Engineer: The target is Gp20, from unclassified Caudoviricetes.

Target sequence: MSKVLDYESKRISKGLKLRMERQELKEDIDRLELVYSTMISLHNVCDPHISPIMDDLLTQTRSLRRRLSDVLVKIRKLEEE

Starting binder: VSLSFRLSRKSSSRASRRLARAALRTLKKHGITPESLKKEYPEEFEKAKKIIEEEAEKGGEVDAEKALKKALKENPILALIVVLLIALAVLASA

Backbone model:
């Protein structure tokens, strides 16, 4: 009995942590996309060689999207249990 | 709150100011303003100001690029504040 309740408590806690991480990743992705679009708008007023920064932004955004995909898979698996 | 750094020669043009104004309008539509970020992320806001001031003291147009590189290494919120401050500086340079 206590192990069943302990299992369900840990499952609920894990689900909450995953949903928080999902939201944080979505927000960070949105933020980096805004940084990207802002830098596109400002490129004529910044140093003319902003290309390396734009590549860094894209790389970080792709990394966050991969992490988000992994979190979504974990949430789906948890919901199927 | 005053930003003192050197921007590229084109930062003072009418076209550059129009682009900065459009960028700030887009940020505002997403709830990104100096007031909201200072209220929600006061520590990150002050850190972004210090990053820009330190890079501006090095006296180059590259300062804005280096400031953004530093911010990106830390977190996306800091990067967002840095580009907001850069856009504001473009408008102030008119």
């Amino acid at each position: 009995m206590s192990k069943v309740l302990d299992y369900e408590s840990k499952r609920i806690s894990k689900g909450l942590k995953l949903r928080m991480e999902r939201q944080e990743l979505k927000e960070d992705i949105d933020r980096l996309e805004l940084v990207y679009s802002t830098m596109i708008s400002l490129h004529n007023v910044c140093d003319p060689h902003i290309s390396p920064i734009m590549d860094d932004l894209l790389t970080q955004t792709r990394s966050l999207r991969r992490r988000l995909s992994d979190v979504l898979v974990k949430i789906r698996k948890l919901e199927e249990e | 709150v005053s930003l003192s750094f050197r921007l590229s020669r084109k930062s003072s043009s009418r076209a550059s100011r129009r682009l900065a104004r459009a960028a700030l309008r887009t940020l505002k539509k997403h709830g990104i303003t100096p007031e909201s970020l200072k209220k929600e992320y006061p520590e990150e806001f002050e850190k972004a100001k210090k990053i820009i001031e330190e890079e501006a003291e090095k006296g180059g147009e590259v300062d804005a690029e280096k400031a953004l590189k530093k911010a990106l290494k830390e977190n996306p919120i800091l990067a967002l504040i840095v580009v907001l401050l850069i856009a504001l500086a473009v408008l102030a340079s008119a």

Analyst: Every structure and binding outcome here is a computational prediction, not a measurement.

Engineer: What happens with L27V in the binder's helix 1 and L68F in helix 4?

Analyst: A predicted loss, so the starting binder remains the working design. Originally L27 rests against target L34, and L68 against target V35, M39 and I53. The mutant cannot be placed reliably on the target. A shorter valine or a bulkier ring could each spoil a hydrophobic fit.

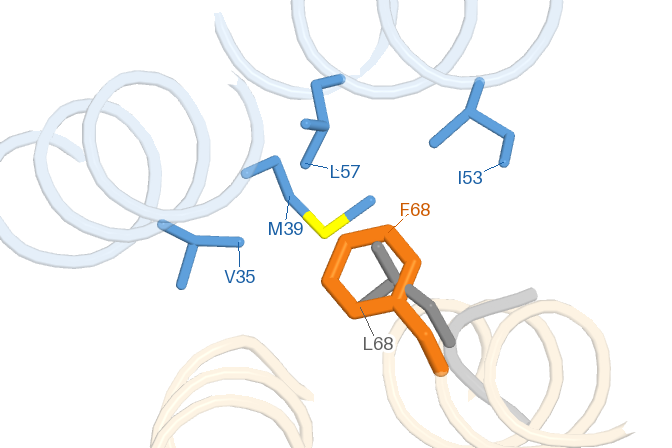
L68F, with the old side chain gray, the new one orange, and target V35, M39, I53 and L57 blue. Dashes in these pictures mark polar contacts in a single prediction; some don't hold up in repeat predictions, and the text doesn't count them.

Engineer: And L68Q, with V62S in a loop?

Analyst: Also a predicted loss, again with no dependable placement. Binder V62 has no lasting target contact, so suspicion falls on putting polar glutamine into the hydrophobic site of L68, though the substitutions are not separated.

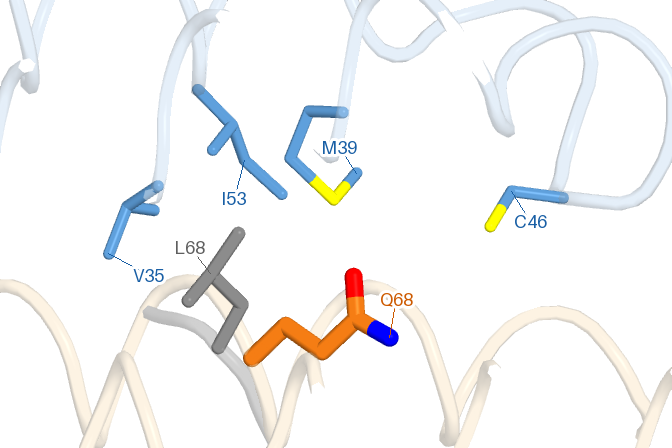
L68Q laid onto the earlier design's pose, with target V35, M39, C46 and I53.

Engineer: What about I77L and V90I, both in helix 5?

Analyst: They bring a large predicted gain, and this mutant becomes the working design. Binder L77 lies against target R31, as isoleucine does, while position 90 trades target V45 for L42. The longer isoleucine may reach L42 better, and leucine generally suits a helix, but neither can take the credit alone.

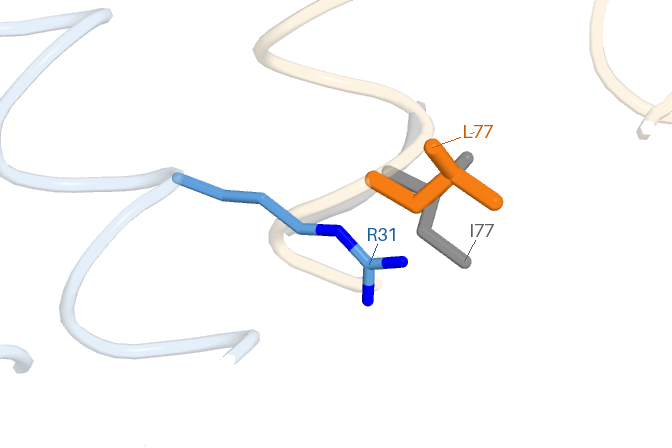
I77L beside target R31.

Engineer: How do V83Y and I90M fare in that helix?

Analyst: The predicted loss is large. In the working design, V83 nestles among target V35, T38 and M39, and I90 meets target L42; the mutant has no trustworthy arrangement. Tyrosine may be too big for its site, or flexible methionine may fit less snugly.

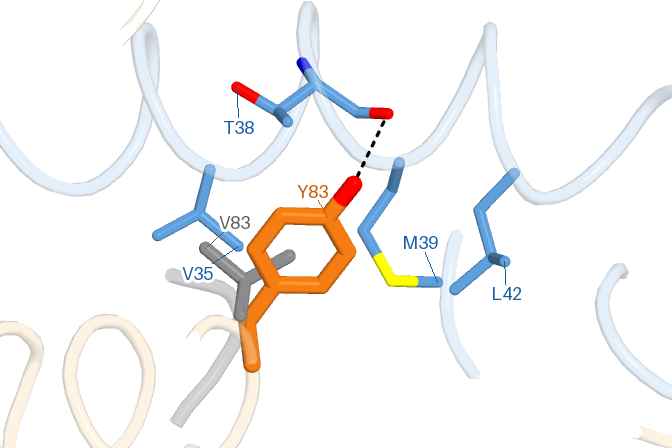
V83Y with target V35, T38, M39 and L42.

Engineer: Suppose the loop substitution Y41F comes with A87V in helix 5.

Analyst: That gives a predicted gain, and both join the working design. Binder position 41 gives up its hydrogen bond to target R31 and only brushes it. Where A87 grazes target L42, valine grazes T38 too. A little more hydrophobic bulk may help, but such light contacts do not settle the cause.

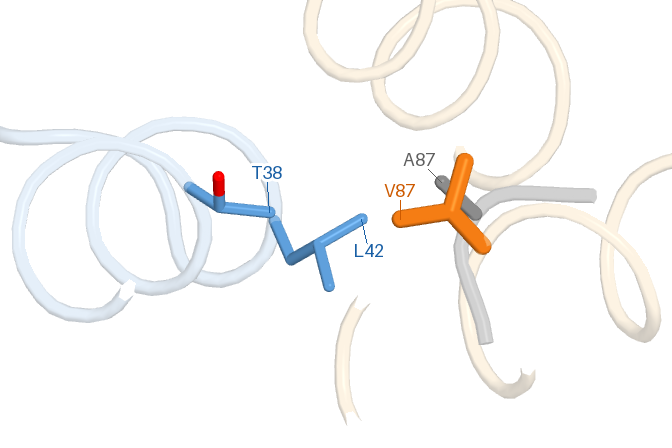
A87V near target T38 and L42.

Engineer: What do V83R and the loop substitution I32Q do?

Analyst: They cause a large predicted loss, and the binder shifts on the target. Position 32 loses its faint contact with target L34. Binder R83 hydrogen-bonds to target T38, but valine's packing against V35, T38 and M39 is gone. A long, charged side chain probably suits this mostly nonpolar patch poorly.

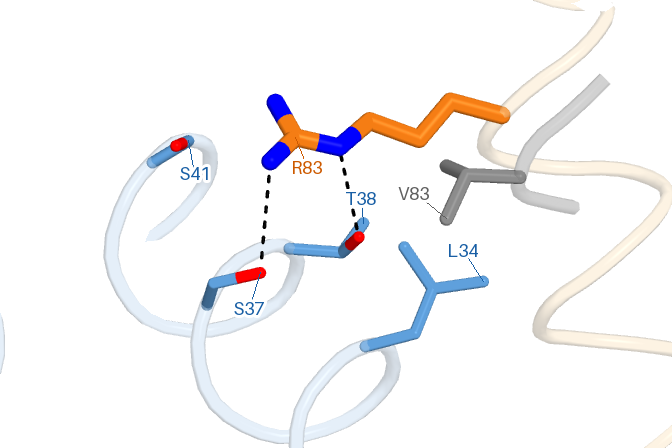
V83R, with the old binder laid onto the new pose, near target L34, S37, T38 and S41.

Engineer: And E65A in helix 4, together with L77H?

Analyst: Another large predicted loss. Binder E65 hydrogen-bonds to target H43 and leans on I53, whereas alanine only skims I53. Binder H77 still meets target R31. New contacts, from binder S16 to target V45 and binder L72 to target I53, do not compensate. Either the missing hydrogen bond or the more polar histidine could be responsible.

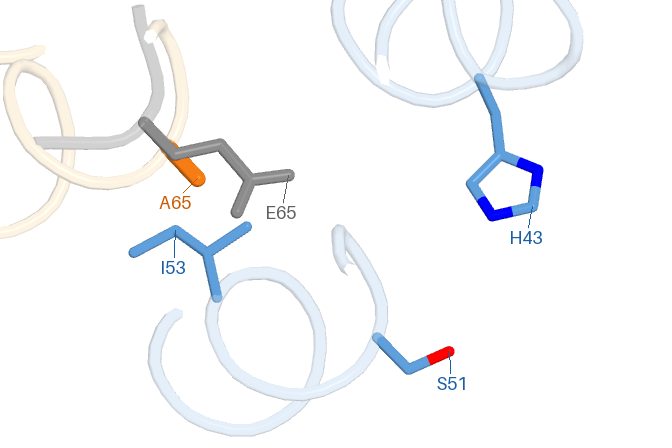
E65A with target H43, S51 and I53.

Engineer: What if it is E65S, with A22V in helix 1?

Analyst: The prediction is essentially unchanged, and the working design stays. Binder position 22 has no stable target contact either way. S65 lacks the bond to target H43 and lightly touches H49, I50 and I53. That bond therefore seems dispensable, which points toward L77H in the previous mutant without proving it.

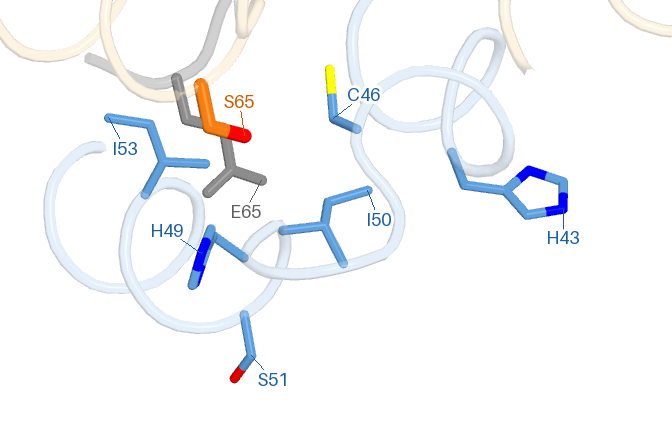
E65S among target H43, C46, H49, I50, S51 and I53.

Engineer: How about H30N in helix 1, plus F41S?

Analyst: Neither a predicted gain nor a loss, so neither is kept. Asparagine rests on target L34 just as histidine does, while serine drops the faint contact with target R31. Binder position 41 apparently does not need a ring.

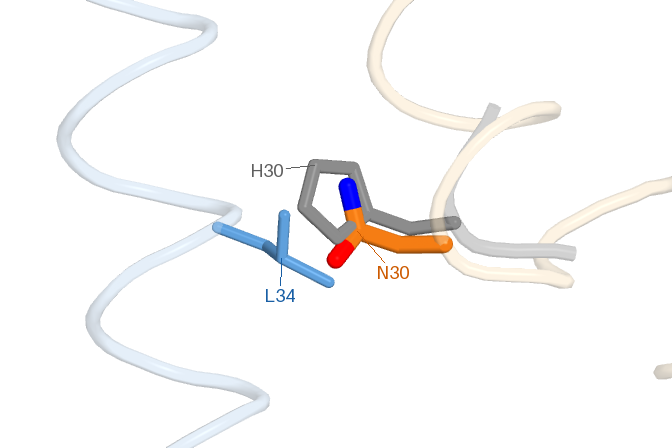
H30N beside target L34.

Engineer: What comes of R9W in a loop and L80H in helix 5?

Analyst: A large predicted loss, with no reliable placement. Binder R9 has no consistent target partner, but L80 sits against target R31 and V35. The likelier cause is histidine, a polar ring replacing a leucine that can pack against valine and the hydrocarbon part of arginine.

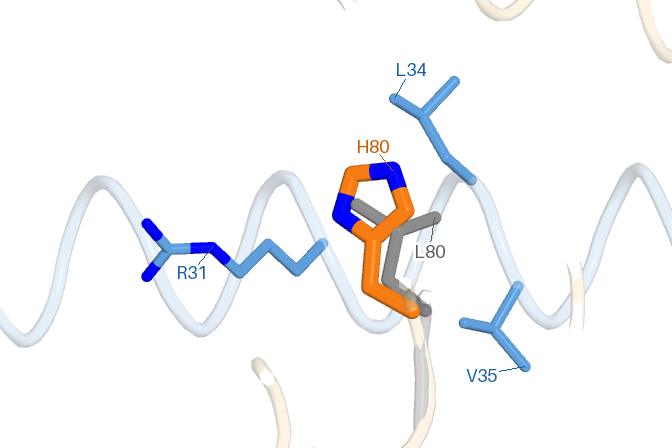
L80H with target R31, L34 and V35.

Engineer: And F41D, with K69Y in helix 4?

Analyst: The prediction holds about level, and the working design stands. Tyrosine, like lysine, lies against target I53. Binder D41 has no persistent contact, but its neighbor E40 forms a salt bridge with target R31, which binder P76 now also meets. These changes may offset one another or simply matter little.

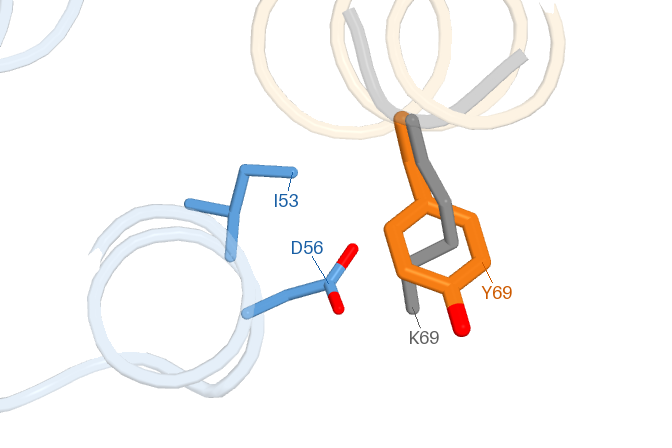
K69Y near target I53 and D56.

Engineer: What about L27M, with A79L in helix 5?

Analyst: This mutant shows a predicted loss. Binder position 27 grazes target T38 either way. L79 presses more fully on target V35 than alanine does, but binder L68 loses V35 and binder L72 loses target L57. The added bulk may displace existing packing, so a closer contact at one position need not help overall.

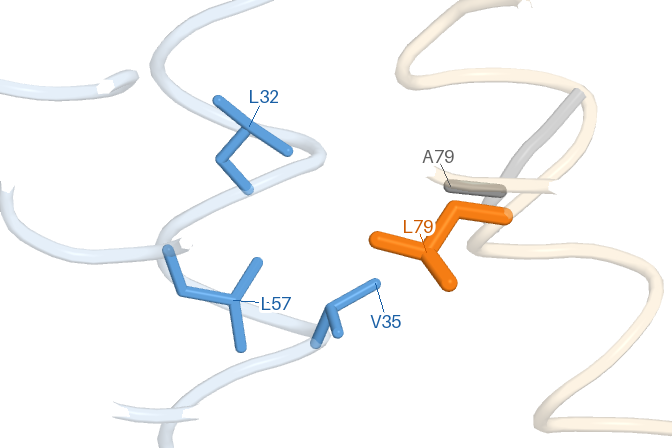
A79L with target L32, V35 and L57.

Engineer: How does L72R in helix 4 do, alongside I86L in helix 5?

Analyst: The result is a large predicted loss. Binder L72 lies across target D56, L57 and Q60, while I86 only brushes target L42. Arginine might seem a partner for D56, yet no convincing complex emerges. Losing leucine's nonpolar fit is a plausible cause, although I86L may contribute.

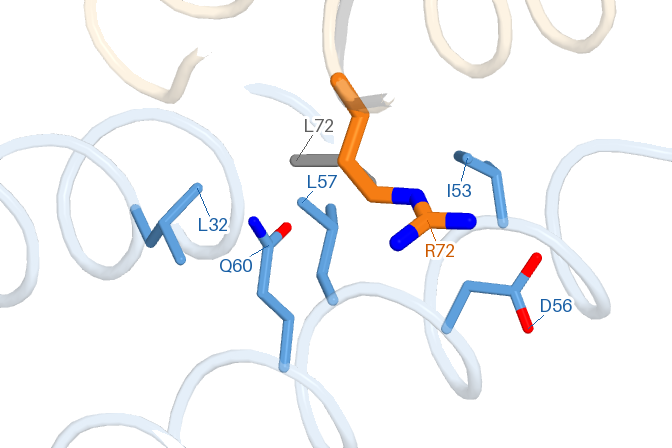
L72R with target L32, I53, D56, L57 and Q60.

Engineer: And L72K with V87M?

Analyst: Again a large predicted loss, and the binder's placement is uncertain. Methionine could crowd target T38 and L42, which V87 touches lightly. Still, both mutants with a positive charge at binder position 72 fare alike, suggesting that leucine's packing matters more than a possible salt bridge.

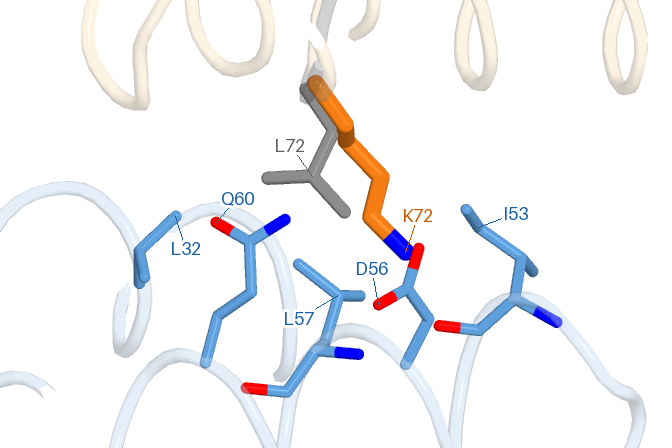
L72K laid onto the earlier design's pose, with target L32, I53, D56, L57 and Q60.

Engineer: What happens with L77W and the loop substitution S8Y?

Analyst: They produce a large predicted loss, leaving no dependable contacts to inspect. In the working design, S8 has no regular target contact, while L77 meets target R31. Tryptophan may be too bulky there, though its effect is not isolated.

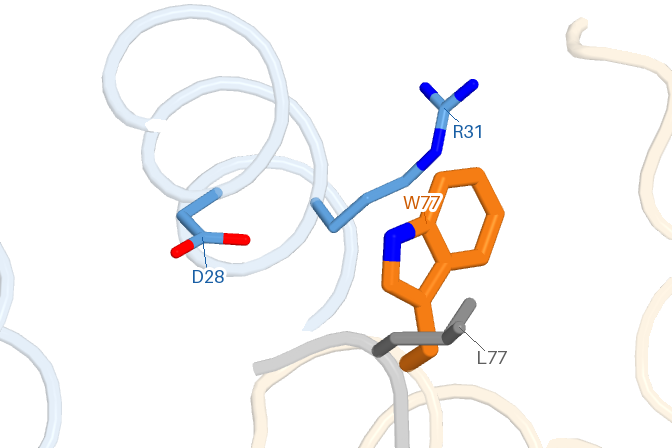
L77W near target D28 and R31.

Engineer: And the neighboring substitutions P76Q and L77G in helix 5?

Analyst: Together they give a large predicted loss. Binder Q76 keeps proline's contacts with target D28 and L32, adds L64 and hydrogen-bonds to Q60. However, G77 scarcely reaches target R31, and binder L72 exchanges target D56 and Q60 for I53. Glycine removes a side chain and may loosen the helix, perhaps outweighing the new contacts.

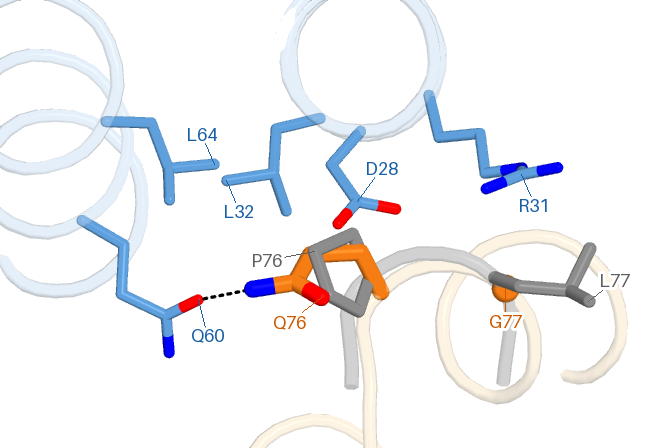
P76Q and L77G with target D28, R31, L32, Q60 and L64.

Engineer: Which design is best overall?

Analyst: The working design carrying Y41F, I77L, A87V and V90I, a large predicted gain over the start.

Its sequence: VSLSFRLSRKSSSRASRRLARAALRTLKKHGITPESLKKEFPEEFEKAKKIIEEEAEKGGEVDAEKALKKALKENPLLALIVVLLIVLAILASA

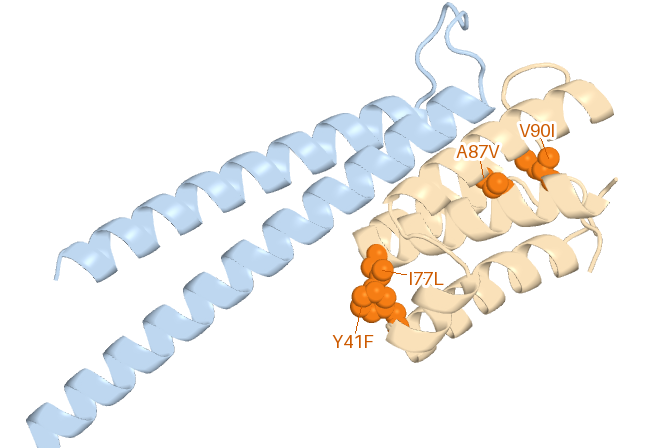
The whole final complex, with the target pale blue, the binder pale orange, and side chains that differ from the start as orange spheres.

Engineer: What does this target want from a binder?

Analyst: The predictions favor moderately sized hydrophobic side chains on binder helices 4 and 5. On helix 4, L68 covers target V35, M39 and I53, and L72 covers target D56, L57 and Q60. On helix 5, P76 meets target D28 and L32, L77 meets target R31, and L80 meets target R31 and V35. Compact V83 fits against target V35, T38 and M39, while I90 reaches target L42, with V87 in light contact nearby.

Binder positions 30, 41, 65 and 69 appear more tolerant, and the hydrogen bonds from 41 and 65 seem optional. Because the substitutions come in pairs, rules for single positions are inferences. The predictions disfavor positive charge at 72 or 83, polar replacements at 68 or 80, aromatic rings at 68, 77 or 83, glycine at 77, and extra bulk at 79. They favor preserving close aliphatic packing over trading it for a new hydrogen bond.